Scientist: The target is a putative archaeal 4-hydroxybenzoate synthetase, or chorismate lyase, and the binder is a 63-residue minibinder.

Target sequence: MMIKQVSVEVGSGDFGTSMLSALKKLEDAACIKLSRIEKLLLAEVGTVEQLLSILVDAPVSVDVVRQEEVGKVIEREVNIRKAYSDEILLDAKSIINVDVLPDGVVCDIRAKRLGIGSVIMKHRLETFRRIVEIGCYYSNDESKYDKGEDEDEDKERVLRVYRLYSIFYVGTEAFRIREEFRSSVIRRLASFI

Starting binder: SITRAEWEAMSRAGKVKALAAYFREAGSTDPFEALSGASSEYMEAWFDLSREEREEVRRRARQ

Folding the sequences together gives this model.
Amino acid sequence: MMIKQVSVEVGSGDFGTSMLSALKKLEDAACIKLSRIEKLLLAEVGTVEQLLSILVDAPVSVDVVRQEEVGKVIEREVNIRKAYSDEILLDAKSIINVDVLPDGVVCDIRAKRLGIGSVIMKHRLETFRRIVEIGCYYSNDESKYDKGEDEDEDKERVLRVYRLYSIFYVGTEAFRIREEFRSSVIRRLASFI
Amino acid sequence: SITRAEWEAMSRAGKVKALAAYFREAGSTDPFEALSGASSEYMEAWFDLSREEREEVRRRARQ
């Protein structure tokens, strides 16, 4: 099956009901069953850094892969990985409107030391998060293939789940974030859940 | 919309041209505005570009 990418918009109605409906629609459209861990990762509206740390029972680290500032916009790519490990749990791509954020927040983003969730917690920002879209696709994991111990090892198509969401500060959209989860890695590391 | 396979098959110049057309249709060279409400494929495509390619997208979109 050549499912390139399947996505569902998340409604603006009752938050819990809208999210449950979107998850069901995604399962139906992609002909898949989402695990509980995948559902939690797609639906949570707190800080994903903390959720991931709890799920893998270890600290996580944020690595800024690329960050560029043009005008009033910061464009940022990060990996979140289990600390002291090369195991990536999540890739995130963010567009950040620095014009609407406090100077201290912008300073910490420019410093590239903290994830967006950690910056929000540090500054005690009062924010609203809106999940706009959830989706999935099957990937041929080229890292796994490049590590290729054997050519005839089954290149399992790996399900990737992702979300697109906005973070609002003082009524204005300040962040737009696409997060893609390495759900198979997360499930393996959280194997007793 | 752009599938992952179609995007990967495009030349770098073709990718720039495709996103410039999208920004022009959106009426803005500001990625925060142009990608507002966009599907995640366009955001993913934007981040696939280099800094210089993103500047070229903005330049073409203003034309």

How do they fit together?

Colleague: Every structure and outcome here is computed, with binding judged from modelled interfaces rather than measured. The binder lies across the target's strands, mainly using helix 4, from Ser40 to Phe47. Its helices 3 and 5 add contacts, as does Arg4 in helix 1.

Scientist: With that design as the template, what does S40E/R51Y do?

Colleague: Predicted affinity decreases sharply. In the template, binder Ser40 hydrogen-bonds to the target's Gln5, Glu133 and Tyr162, while binder Arg51 rests against target Glu68. The variant has no reliable pose. A glutamate beside Glu133 could be repelled, but this step cannot separate the two changes.

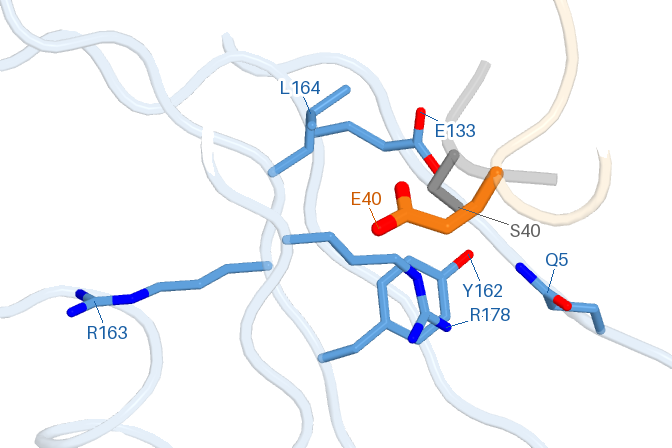
S40E laid onto the earlier pose near target Gln5, Glu133 and Tyr162, with the old side chain gray, the new one orange and target residues blue. Only one of the repeated predictions is pictured each time, with dashes for its possible hydrogen bonds; the discussion ignores those that don't recur across predictions.

Scientist: What about M43F, in helix 4?

Colleague: Predicted affinity holds about level, so Met43 stays. Both side chains lie against target Lys93, Ile95, Arg176 and Arg178. The ring reaches Leu164 but gives up Ser94 and Ile177, apparently an even trade.

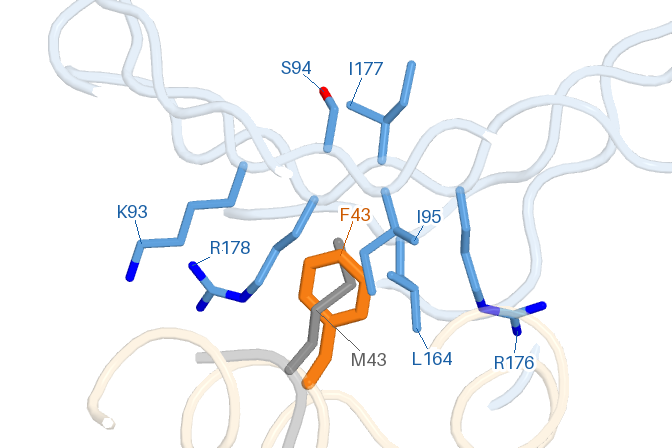
M43F among target Lys93, Ile95, Leu164, Arg176 and Arg178.

Scientist: And R54Y, in helix 5?

Colleague: It decreases predicted affinity. Although near target Arg66, the binder's Arg54 forms salt bridges with target Glu68, Glu75 and Glu77. Tyrosine has no positive charge to offer that acidic cluster, which may explain the loss, though its own placement is uncertain.

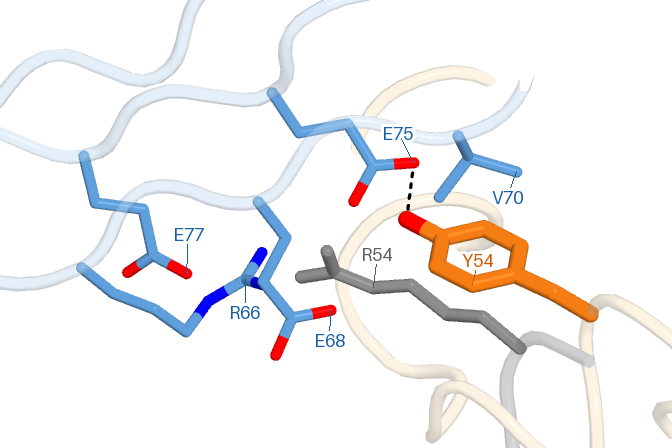
R54Y with target Arg66, Glu68, Glu75 and Glu77.

Scientist: How does R54D fare?

Colleague: The decrease in predicted affinity is large. No trustworthy pose emerges, but aspartate would both remove the salt bridges and bring negative charge toward the target's glutamates. Arg54 stays.

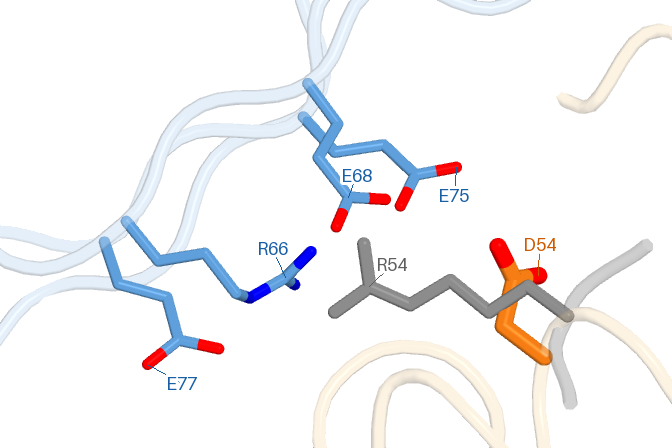
R54D near target Glu68, Glu75 and Glu77.

Scientist: Back in helix 4, what happens with F47V?

Colleague: Predicted affinity decreases steeply. Binder Phe47 spans two target strands, covering Glu75 to Glu77 and Lys93 to Ile95, while its backbone hydrogen-bonds to target Arg66. Valine is probably too short to cover that surface, although the variant cannot be placed with confidence.

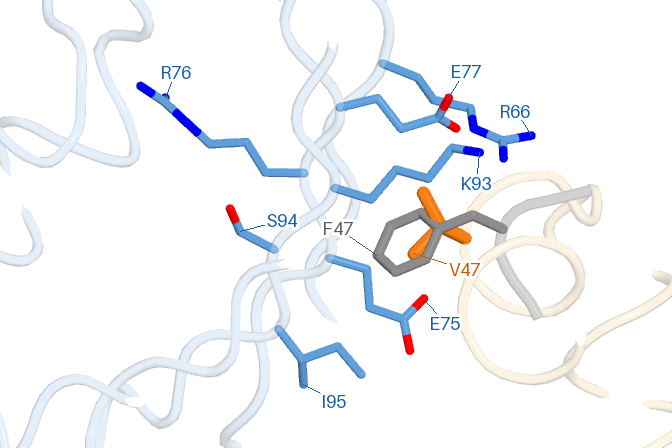
F47V laid onto the earlier pose, with target Arg66, Glu75, Lys93 and Ile95.

Scientist: What does R4Y do in helix 1?

Colleague: Predicted affinity is essentially unchanged, and the template keeps Arg4. That arginine touches target Tyr137 but also sits near the like charge of target Arg178. Tyrosine makes no lasting contact, so perhaps losing a contact and relieving a repulsion cancel out.

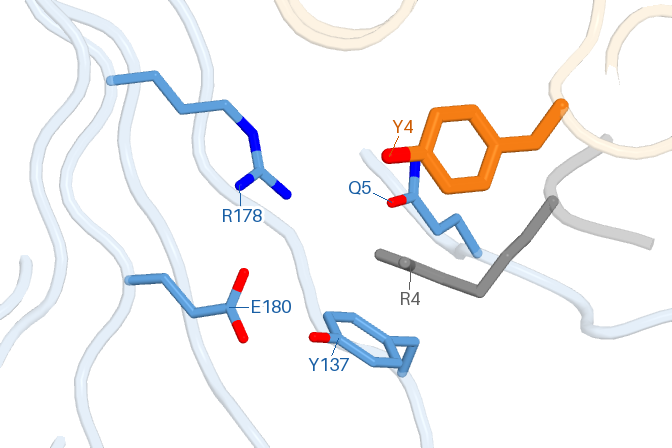
R4Y with target Gln5, Tyr137 and Arg178.

Scientist: Suppose the change is S40Q, on its own.

Colleague: There is a large decrease in predicted affinity, with no dependable pose. Glutamine is neutral, so charge is not needed to upset this position. I infer that serine's small hydroxyl-bearing side chain fits among target Gln5, Glu133 and Tyr162, where longer ones lack room.

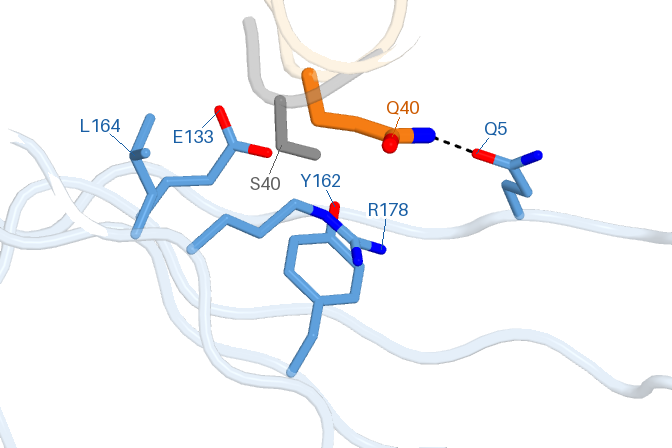
S40Q beside target Gln5, Glu133 and Tyr162.

Scientist: And R58E, farther along helix 5?

Colleague: Predicted affinity decreases. Binder Arg58 lies against target Val70 and pairs with target Glu75. Reversing its charge would turn that attraction into repulsion, a plausible explanation given that the new pose is unresolved.

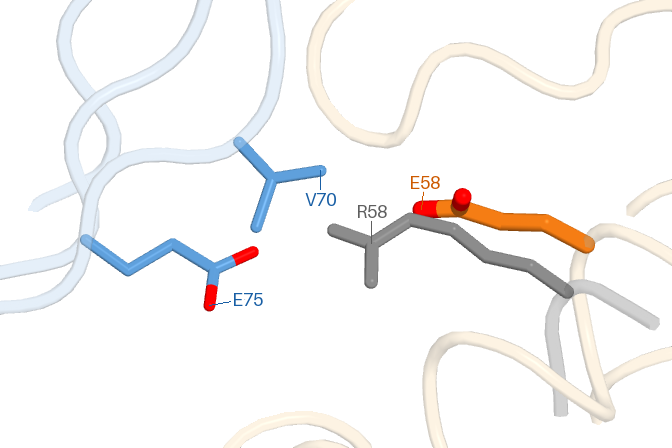
R58E with target Val70 and Glu75.

Scientist: What comes of M43H?

Colleague: Predicted affinity increases, and this becomes the template. Histidine touches the same target residues as phenylalanine did, including Ile95 and Leu164, but also hydrogen-bonds to the backbone of target Lys93. Since a ring alone made little difference, that polar bond is the likely advantage over methionine.

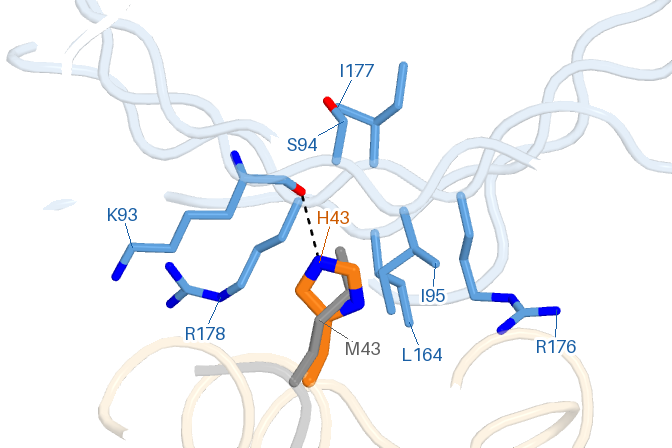
M43H among target Lys93, Ile95, Leu164, Arg176 and Arg178.

Scientist: On that template, what about P31S in helix 3?

Colleague: It increases predicted affinity and is carried forward. Proline only grazes the target, whereas serine hydrogen-bonds to target Glu75. Binder Phe32 also gains contact with target Ile96, and binder Ser40 engages target Tyr162. The benefit may come from both the new hydroxyl and a closer overall fit.

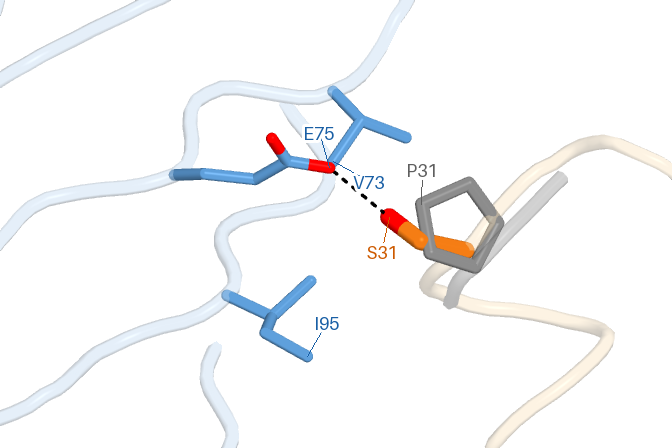
P31S near target Val73, Glu75 and Ile95.

Scientist: Does Q63R, at the binder's C-terminus, matter?

Colleague: Predicted affinity hardly moves. Neither glutamine nor arginine keeps contact with the target, so the added charge has no evident partner. Gln63 remains.

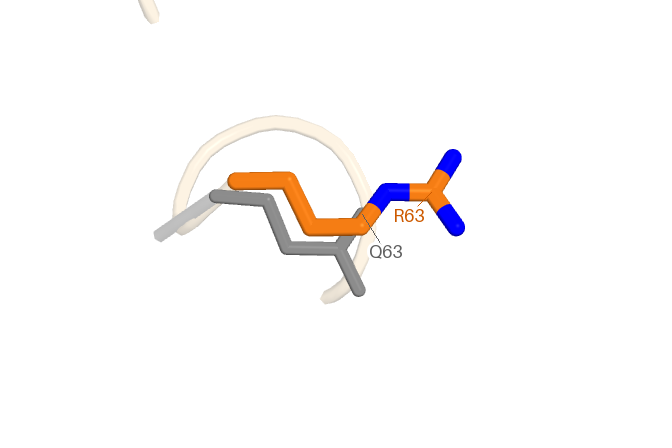
Q63R, with no target residue close enough to draw.

Scientist: How about A5E/D30N, in helix 1 and the loop before helix 3?

Colleague: Together they increase predicted affinity, and both enter the template. Binder position 5 goes from brushing target Met2 to brushing Ile3, while position 30 only skims target Val73 either way. These contacts don't explain the gain, and neither change can be credited alone.

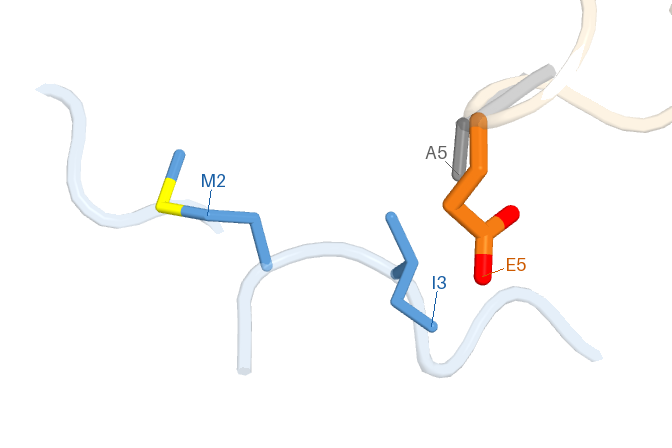
A5E with target Met2 and Ile3.

Scientist: What is the result of F47G/R51S?

Colleague: A large decrease in predicted affinity. Glycine leaves little of the binder's Phe47 packing, and binder His43 loses its hold on target Lys93. Binder Ser51 does hydrogen-bond to target Glu68, where arginine only packed. The missing ring is the likelier cause, given the valine result, but the changes come as a pair.

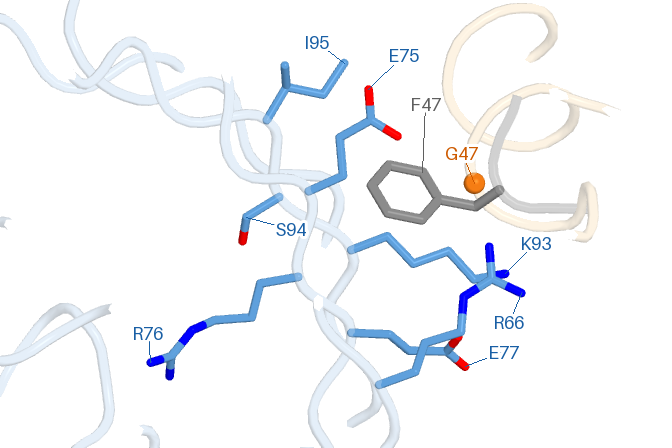
F47G with target Arg66, Glu75, Glu77, Lys93 and Ile95.

Scientist: And R54W?

Colleague: Predicted affinity decreases substantially. In this template, binder Arg54 pairs with target Glu75. Tryptophan finds no stable partner, the binder shifts, and its Arg4 loses touch with target Gln5 and Tyr137. As with tyrosine and aspartate, the missing positive charge seems to matter.

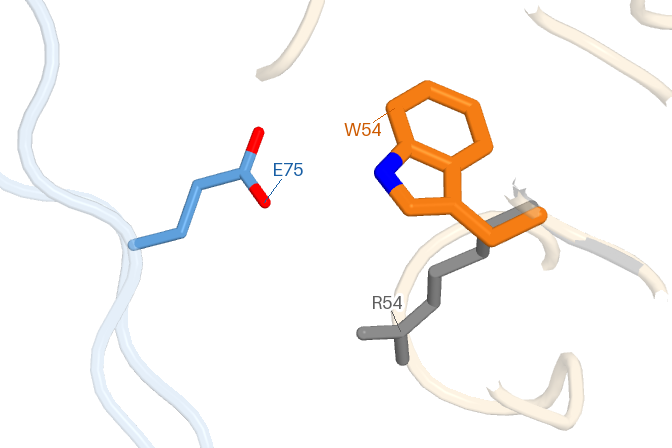
R54W with target Glu75, the old binder laid onto the new pose.

Scientist: What does F47Y give?

Colleague: Predicted affinity decreases heavily, though only a hydroxyl is added. The binder moves, and Tyr47 leaves target Arg66, Glu75 and Ile95 for Leu164, Arg178 and a hydrogen bond to the Arg176 backbone. The original site seems to suit a large, nonpolar ring with no room or partner for that hydroxyl.

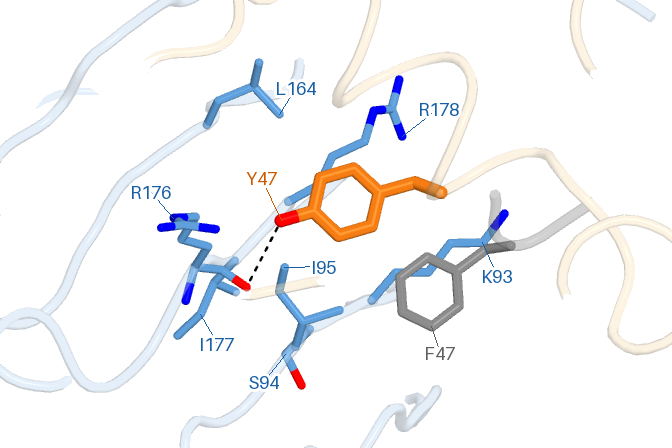
F47Y with target Lys93, Leu164, Arg176 and Arg178.

Scientist: And F32L, in helix 3?

Colleague: That decreases predicted affinity. Leucine keeps the contacts with target Ile95 and Asn97 and the backbone hydrogen bond to Arg176. It loses target Val73, Ile96 and Glu173 through Phe175, suggesting that this broad patch calls for the full ring.

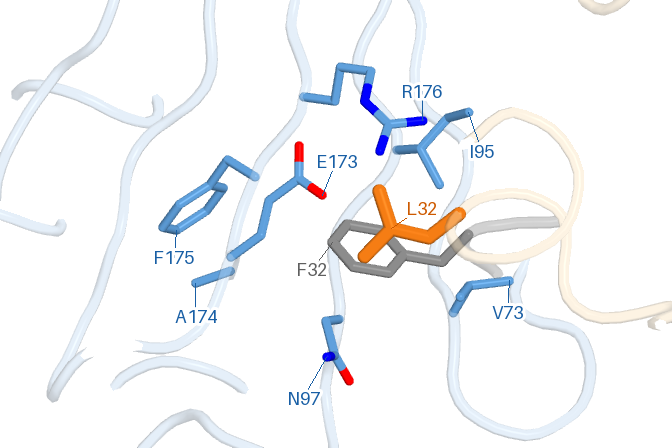
F32L among target Val73, Ile95, Asn97, Phe175 and Arg176.

Scientist: Which design comes out best overall?

Colleague: The one carrying A5E/D30N/P31S/M43H. Its predicted affinity is far above that of the start, and its interface is confidently modelled.

Final binder: SITREEWEAMSRAGKVKALAAYFREAGSTNSFEALSGASSEYHEAWFDLSREEREEVRRRARQ

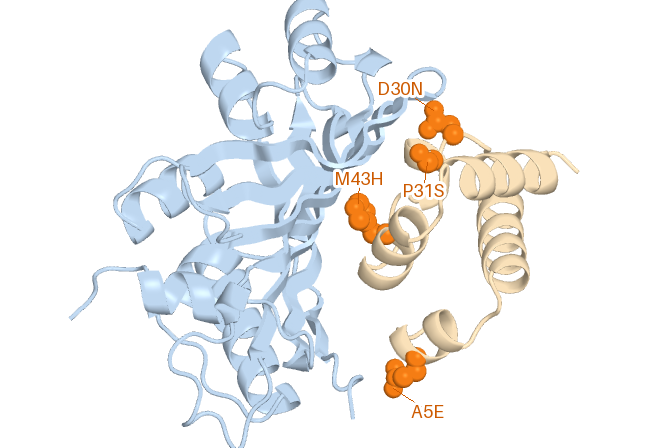
The final complex, with the target pale blue, the binder pale orange and the side chains that differ from the start as orange spheres.

Scientist: So what does this target want from a binder?

Colleague: The predictions favor phenylalanines at binder positions 32 and 47, covering the strands around target Ile95. They favor a small serine at 40, beside target Glu133 and Tyr162, and a histidine at 43 that both packs and bonds to the target's Lys93 backbone. Target Glu75 is a hub for polar partners: the binder's Ser31, Trp46, Arg54 and Arg58, though Trp46 is untested. Binder Glu5 and Asn30 are favored as a pair, while positions 4 and 63 tolerate the replacements tried.

The modelled results argue against shrinking either phenylalanine, adding a hydroxyl at 47, lengthening residue 40, removing the positive charge at 54 or reversing it at 58.